Nanobody design notes: a monooxygenase-family protein from Streptomyces

The binding site on this target poses a mixed chemical problem. Its middle is greasy and partly aromatic, built from F17, W77, F86, P105 and L107, with F21, F31 and I101 forming a second hydrophobic patch. Around these sit charges of both signs: acidic E75, E78, D12 and D109, and basic R38, R91 and R94. A flexible N-terminal stretch, including M1 and M3, lies along one edge. A binder has to bury the greasy surface without leaving the charged groups poorly matched.

The target is an antibiotic biosynthesis monooxygenase family protein, possibly one domain of a longer chain. Nobody has measured binding for these designs; the structures and the outcomes are all computed predictions.

Target sequence: MPMDSQPVNAPDSSVTFINIFEIAAEHVDAFVTQWEQRAALLSTKPGFLDSQLHRARSSQSRFQLVNVSHWESQEAWEAATADTEFQERTRAAREAPQTPITSSPGLYDVAAEFSA

The binder is a nanobody, numbered sequentially along the chain shown rather than by an antibody scheme.

Starting nanobody: QVQLVETGGGLVQTGGSLRLSCKASGRTSSILSMGWFRQAPGKERDFVAKIYWVNGKATYADSVKGRFTISRDNASNMVYLLMNNLKPEDTAVYYCAARVLETEDGIYWFLDDYWGQGTQVTVSS

Here is the predicted structure of the unmutated complex.
Amino acid sequence: MPMDSQPVNAPDSSVTFINIFEIAAEHVDAFVTQWEQRAALLSTKPGFLDSQLHRARSSQSRFQLVNVSHWESQEAWEAATADTEFQERTRAAREAPQTPITSSPGLYDVAAEFSA
Amino acid sequence: QVQLVETGGGLVQTGGSLRLSCKASGRTSSILSMGWFRQAPGKERDFVAKIYWVNGKATYADSVKGRFTISRDNASNMVYLLMNNLKPEDTAVYYCAARVLETEDGIYWFLDDYWGQGTQVTVSS
């Protein structure tokens, strides 16, 4: 008996990438502009489906920004993340003076779904 | 910082079976996948099998499909490779690997791979 219970021959499903940002509200506008330029690169990668950056409606929210993006597969997201050009831009941005920010990136599956 | 320790290698006859085990320790909460690679003398390290950590989907090299089975136990941070119908061509050092989603300074992310020390599998004719 196999140890896993996953369906045999199930197609690789899309994955959701979520990144949650803790940043002072006064820095959100500048971050959105910078994020748009980085997201443009990822949008060119195989298996990219879409991406949205959500901003909090209240300046009092601890988490001012949440990115939600969708990819055809985890392998596609990994390949895009490992891309040399993406990693070079990431390193360059890290080495520049930075606004204090904490991010919590992760991959997610849909665990439950409801609709109207 | 993830540490990987393989066990279960050894000498086995053609047609025999062997089960490799790998225990992950350290910061294991960000593991995306674990897998097995092998390196025969004078050759490059080759992919054998990979399992995605959460959903359990497995991928295999063509040369081992139908003979090898990868499985995992998330609770114990273990991954296993059951190797059946072994052939002399399977002789190699087998390495456990883990792919981890890393963050640095809380702003950026990258993928990092961690490797065990390897365990020798020898298949005699």

In the starting model, the third loop (CDR3) covers most of the greasy centre. L101, W109 and L111 pack around W77, I107 reaches I101, and Y108 lies against T90 and R94. The binder's R99 and E104 form salt bridges with the target's E78 and R94, while K50 in CDR2 pairs with E75. L32 in CDR1 packs on W77 and L107. Each design below is compared with the parent, meaning the best design so far.

1. This design combines G35Q in CDR1 with W109Y and F110L in CDR3. It underperforms the parent in silico, so the starting nanobody remains the parent. W109 packs on F17, W77, F86 and P105 and hydrogen-bonds to T81; Y109 keeps the packing and adds T81 to it, but loses the hydrogen bond. L110 gains contacts with Q87, T90, R91 and R94, where F110 only grazes T81 and Q87, and Q35 now packs on M3. Elsewhere, E104 loses its salt bridge with R94. With contacts both gained and lost, the model does not explain the result or single out one mutation.

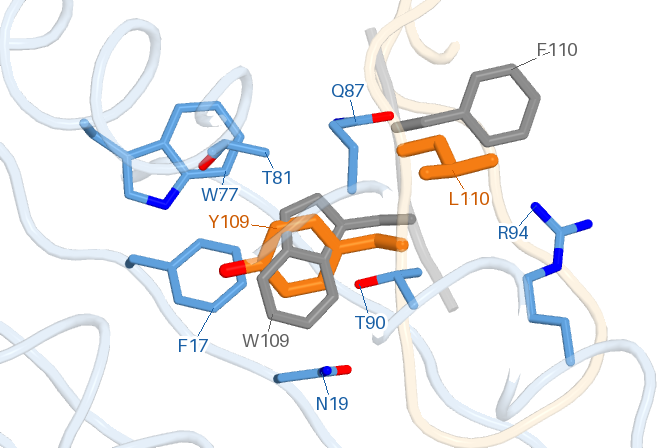
W109Y and F110L near target residues F17, W77, T81, Q87, T90 and R94, with old side chains in gray, new ones in orange and the target in blue. Only one of the repeated predictions is pictured each time, with dashes for its possible hydrogen bonds; a bond that most other predictions lack is treated as absent in the text.

2. Two CDR3 mutations, E104K and W109Y, are made together. The pair is predicted to be beneficial, and this design becomes the parent. E104 packs on R94 and forms a salt bridge with it; K104 has no steady contact. Y109 gives up W77 and the hydrogen bond to T81, but still packs on F17, T81, F86 and P105, and its backbone now hydrogen-bonds to Q87. I107 also reaches F21, and W115 reaches M3. A plausible inference is that the smaller tyrosine ring suits this pocket while staying aromatic. Losing the opposite-charge pair at 104 would not be expected to help, and the two effects cannot be separated.

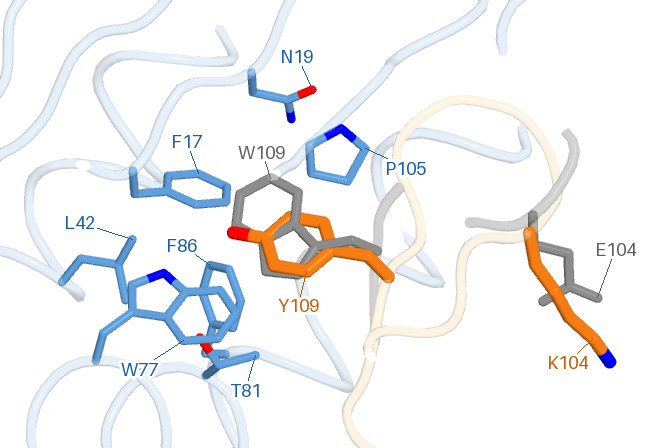
W109Y and E104K beside target residues F17, W77, T81, F86 and P105.

3. M34F in CDR1 is paired with V54P in CDR2. Together they are predicted to be neutral, and the parent is kept. Both M34 and F34 only brush against M3. V54 has no steady contact, while P54 just grazes D109. Framework residue F47 loses its packing on P7. The likely reason for so small an effect is that neither position does much at the interface, before or after.

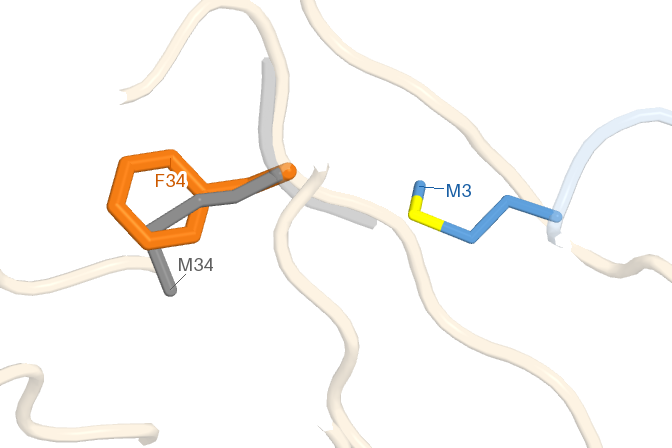
M34F beside target residue M3.

4. L32Q in CDR1 and T59R at the end of CDR2 are tried together. This design is predicted to be deleterious and is not carried forward. L32 packs on L107; Q32 loses that contact, packs on W77 instead, and uses its backbone to hydrogen-bond to Q74. T59 packs on N9, A10 and P11, whereas R59 forms a salt bridge with E75. The whole nanobody also settles differently, and F37 and R45 lose their contacts with M3 and M1. Polar glutamine is probably a poorer match than leucine for a greasy surface, though T59R and the shift may contribute.

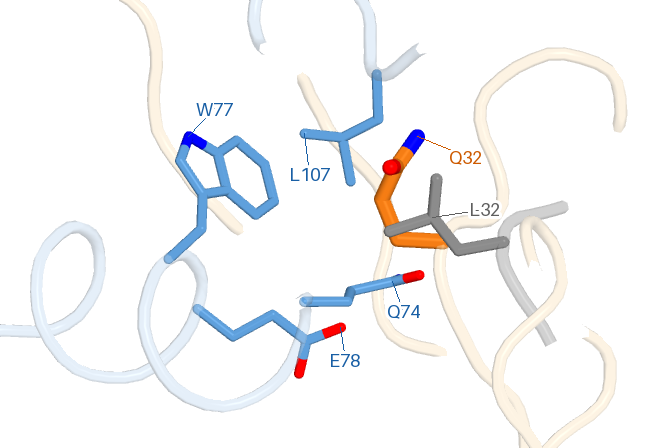
L32Q beside target residues Q74, W77, E78 and L107.

5. Here G35A in CDR1 joins R99T in CDR3. The design underperforms in silico, leaving the parent unchanged. R99 packs on M3, D4 and E78 and forms a salt bridge with E78, but T99 only skims E78. A35 has no steady contact, much like G35, which merely grazes M3. K50 switches its salt bridge from E75 to E78, and the framework contacts with M1 and M3 disappear. The likeliest reason is that uncharged threonine cannot replace arginine's pairing with an acidic residue.

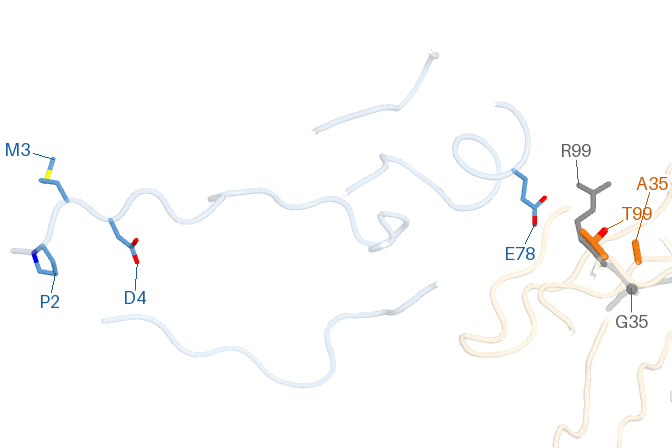
R99T and G35A near target residues P2, M3, D4 and E78.

6. T103V and Y109W both fall in CDR3, and the second restores the starting nanobody's tryptophan. The combination is predicted to be damaging, so the parent stays. V103 packs on P105 just as T103 does. W109 regains W77 and keeps F17, F86, P105 and the backbone hydrogen bond to Q87, but loses T81. I107 no longer packs on F21. The larger ring may fit less comfortably here, but T103V is present too, so this remains tentative.

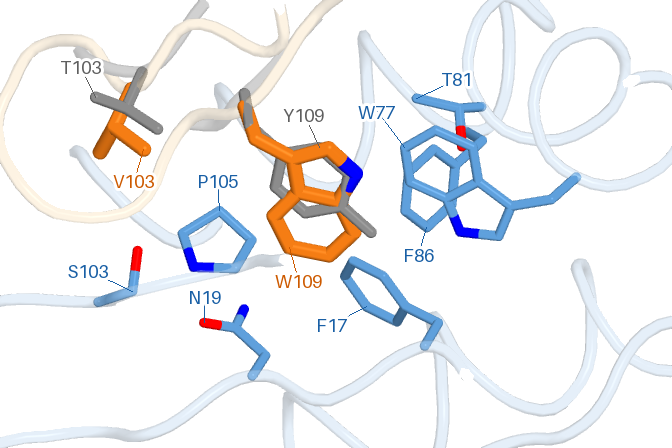
Y109W and T103V beside target residues F17, W77, T81, F86 and P105.

7. Y109W returns, this time with its neighbour changed by F110Y. Again the design is predicted to be worse than the parent, which is retained. W109 packs on F17, W77, T81 and F86, regains the hydrogen bond to T81 and keeps the backbone one to Q87, but loses P105. Y110 grazes T81 and Q87, little different from F110. K57 gains a salt bridge with D12, while I107 loses R38. Tryptophan's extra size may again be a poor fit, even with more hydrogen bonding, although F110Y could share the blame.

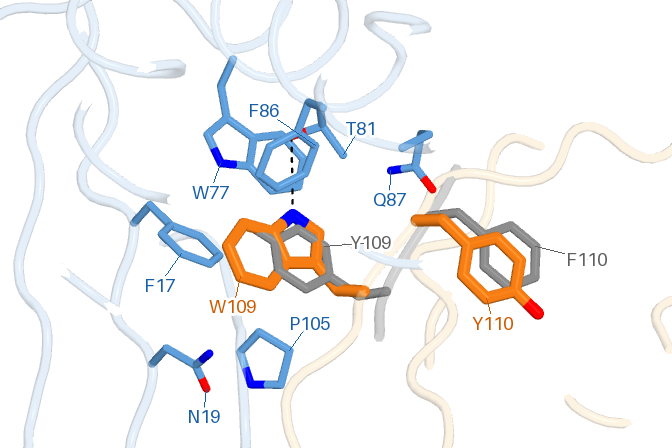
Y109W and F110Y beside target residues F17, W77, T81, F86, Q87 and P105.

8. N55K in CDR2 is combined with L101V in CDR3. In silico the design falls behind the parent and is set aside. N55 makes one hydrogen bond to D109. K55 does much more on paper: salt bridges with D12 and D109, and hydrogen bonds to both the side chain and the backbone of S13. V101 still packs on W77 and P105, as L101 does, while I107 loses F21. One reasonable inference is that the smaller valine fills the greasy centre less well, and that the added charge pairs do not make up for it.

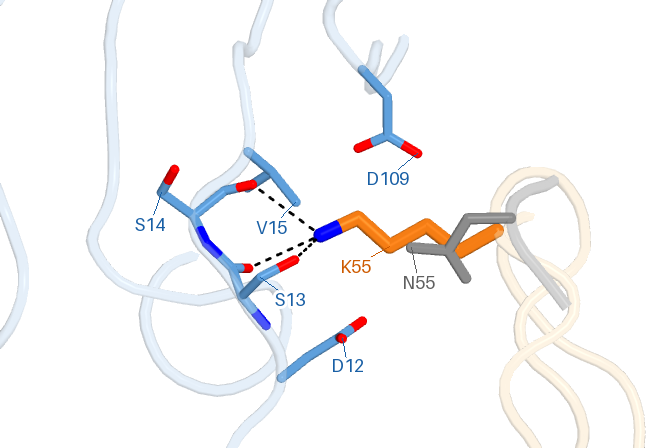
N55K beside target residues D12, S13 and D109.

9. L32Q reappears, now with G106F in CDR3. This design is predicted to be strongly deleterious, and the parent is kept. In the parent, L32 packs on L107, and the backbone of G106 hydrogen-bonds to S103. In the new model neither Q32 nor F106 can be placed with confidence, so their contacts cannot be read. A large phenylalanine may not fit where glycine has no side chain at all, but L32Q is also present and the model is uncertain.

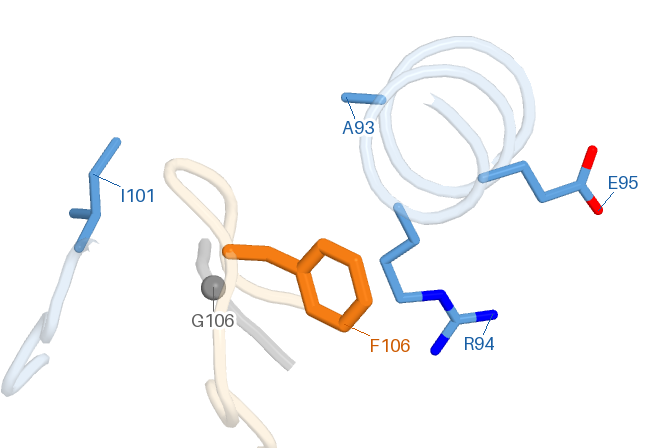
G106F beside target residues A93, R94, E95 and I101.

10. Three mutations are made at once: K50N in CDR2, and A97L and L101M in CDR3. The design is predicted to be far worse than the parent and is dropped. K50 forms a salt bridge with E75, but N50 has no steady contact. A97 packs on M3, and L97 does not. M101 actually gains contacts, packing on F17, W77, P105 and G106. The nanobody shifts as a whole, and F37 and R45 again lose the N-terminal stretch. Losing lysine's positive charge opposite E75 is a likely part of the cause, but the three mutations cannot be separated.

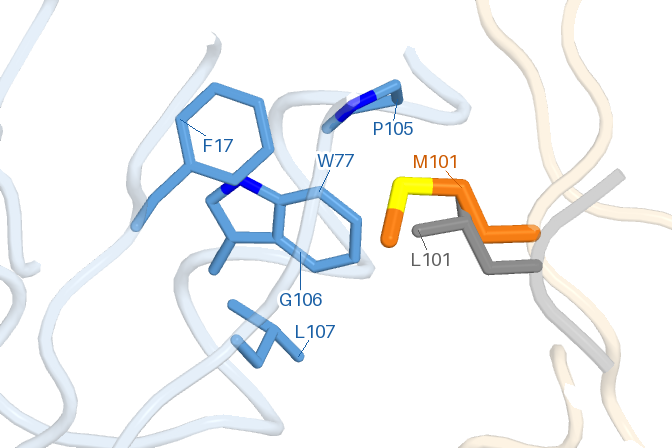
L101M beside target residues F17, W77, P105, G106 and L107.

11. G35Q in CDR1 is tested with V54G in CDR2. The pair outperforms the parent in silico and is carried forward. G35 grazes M3, Q35 has no steady contact, and position 54 touches nothing either way. The only other change listed is a loss: D113's side chain no longer hydrogen-bonds to the backbone of M3. These contacts do not explain the gain, and G35Q was also part of the unsuccessful first design.

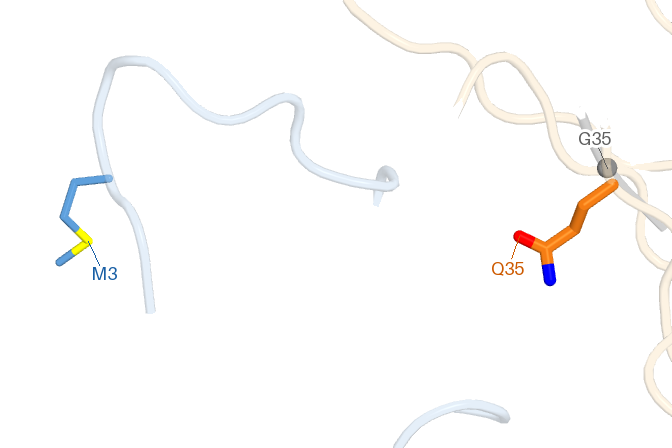
G35Q beside target residue M3.

12. S30G in CDR1 and D105G in CDR3 both introduce glycine. They are predicted to be advantageous together, and the design becomes the parent. Position 30 has no steady contact before or after, and both D105 and G105 only graze R94. I107 gains packing on T90, while Y108 loses a hydrogen bond to Q87. Nothing here clearly accounts for the improvement, nor does it show which glycine matters.

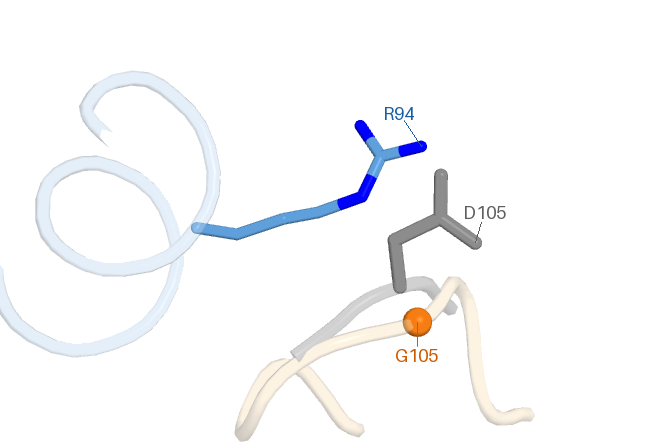
D105G beside target residue R94.

13. L101S and K104D are both in CDR3. The result is predicted to be severely damaging, and the parent stands. L101 packs on W77 and P105; S101 barely reaches W77. D104 packs on R94 and gains a salt bridge with it, where K104 has packing and a backbone hydrogen bond. Elsewhere, K50 loses its salt bridge with E75, and L32 trades L107 for W77 and E78. Small, polar serine probably cannot cover the greasy surface that leucine does, and the new charge pair at 104 does not rescue the design.

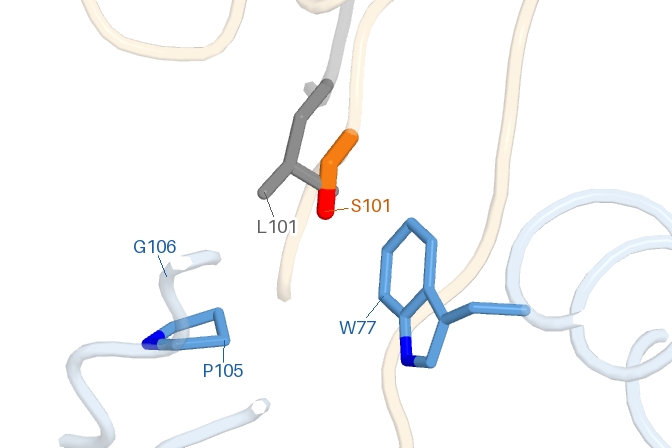
L101S beside target residues W77, P105 and G106.

14. A58T in CDR2 is combined with E102V and F110L in CDR3. All three together are predicted to be tolerated, with no real change, so the parent is kept. Positions 58 and 102 have no steady contact before or after. L110 grazes Q87 just as F110 does. K104 loses its packing on R94. The small effect fits positions that lie largely outside the interface.

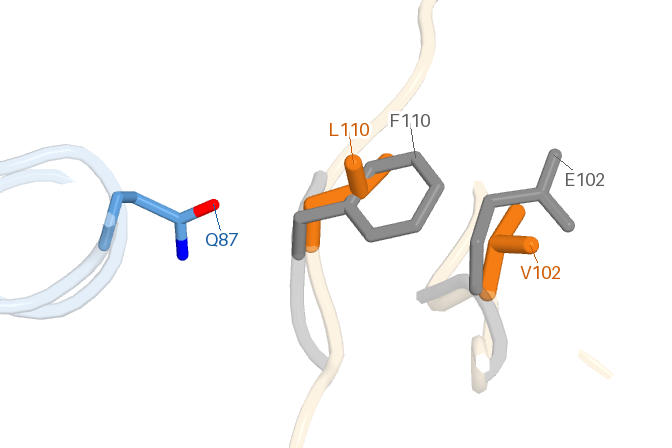
F110L and E102V, with target residue Q87.

15. Y108W, F110L and D112K are made together in CDR3. This design is predicted to be beneficial and replaces the parent. Y108 packs on T90, R91 and R94; W108 keeps all three and adds a hydrogen bond to Q87. L110 still grazes Q87, and position 112 has no steady contact. R99 gains a salt bridge with D4, and L32 gains W77. The larger aromatic ring with its new hydrogen bond is a plausible source of the gain, though D112K cannot be ruled out.

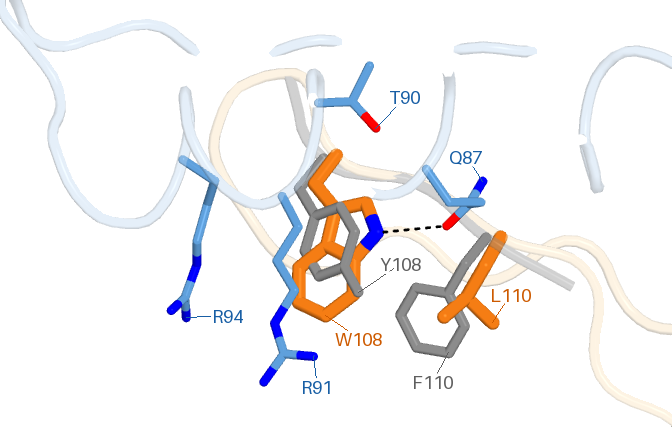
Y108W and F110L beside target residues Q87, T90, R91 and R94.

16. L32P and Q35M in CDR1 are joined by D113F at the end of CDR3. The design far underperforms the parent, which is retained. L32 packs on W77 and L107; P32 keeps W77, loses L107 and makes a backbone hydrogen bond to Q74. D113 packs on M3 and its side chain hydrogen-bonds to that residue's backbone, but F113 has no steady contact. Position 35 hardly matters to the contacts. The nanobody shifts, and F37, R45 and A97 lose the N-terminal stretch. Phenylalanine cannot replace aspartate's side-chain hydrogen bond, which may be part of the reason, alongside the change at 32.

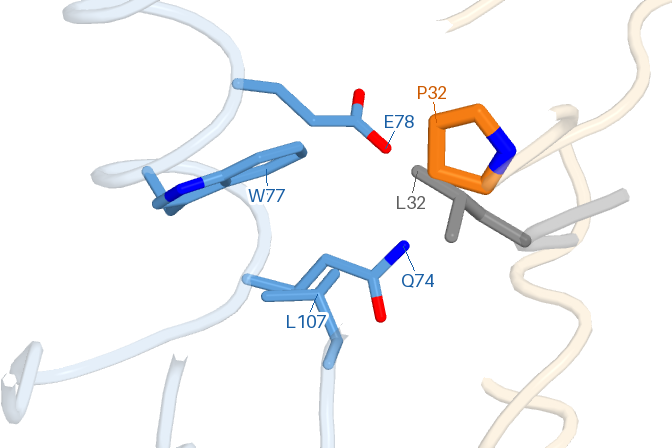
L32P beside target residues Q74, W77, E78 and L107.

17. L32V in CDR1 is combined with G105R and I107V in CDR3. Together they are predicted to be strongly deleterious, and the parent is unchanged. V32 keeps L107 but loses W77. I107 packs on F21, F31, R38, T90, A93 and I101, while V107 keeps only F31, A93 and I101. R105 grazes R94 and E95. The nanobody shifts again, and F37, R45 and A97 lose their contacts with M1 and M3. Valine's smaller side chain probably covers less of the greasy surface at both positions, though G105R may also contribute.

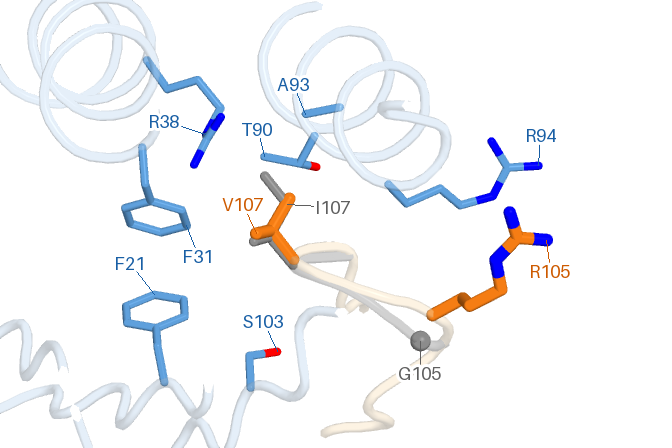
I107V and G105R beside target residues F21, F31, R38, T90, A93 and R94.

The best design overall is the one from paragraph 15, and it is predicted to be far better than the starting nanobody. It carries S30G, G35Q, V54G, E104K, D105G, Y108W, W109Y, F110L and D112K.

Final nanobody: QVQLVETGGGLVQTGGSLRLSCKASGRTSGILSMQWFRQAPGKERDFVAKIYWGNGKATYADSVKGRFTISRDNASNMVYLLMNNLKPEDTAVYYCAARVLETKGGIWYLLKDYWGQGTQVTVSS

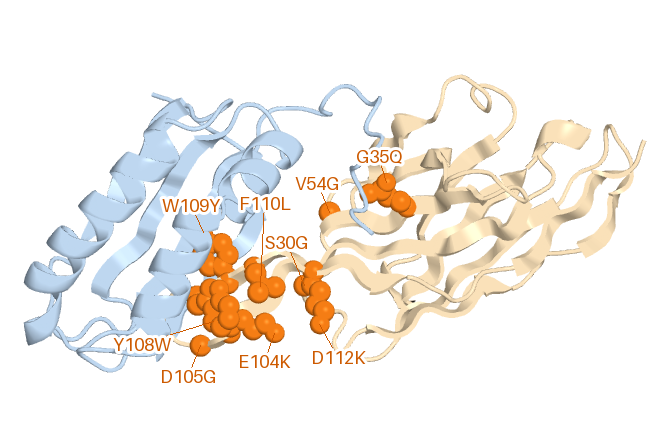
The whole final complex, with the target in pale blue, the nanobody in pale orange and the side chains that differ from the start as orange spheres.

What this target wants from a binder, according to these predictions, is first a well-filled greasy centre. They favor leucine at binder positions 32 and 101, against W77, L107 and P105, and isoleucine at 107, against the second hydrophobic patch. Every replacement tried at these three positions sits in a design that loses, though always with other mutations. Aromatic side chains suit 108 and 109: tryptophan at 108, near T90, R91, R94 and Q87, and tyrosine at 109, although tyrosine there also appears in one losing design.

Around that centre, the predictions favor positive charge facing the acidic residues, with K50 opposite E75 and R99 opposite E78 and D4. They also favor keeping G106 beside S103 and D113 beside M3. Each of these four rests on a single losing combination. Position 104 is less clear: lysine arrives in a winning pair despite R94 nearby, and aspartate sits in a losing one.

The main things to avoid are polar or smaller side chains in the greasy centre, and counting on extra charge pairs to compensate: R59, K55 and D104 all gain salt bridges in designs that lose. Designs in which the nanobody shifts and F37 and R45 let go of M3 and M1 also do poorly. Finally, some gains come with mutations at 30, 35, 54 and 105, where contacts are slight or absent, so a contact list alone is an incomplete guide.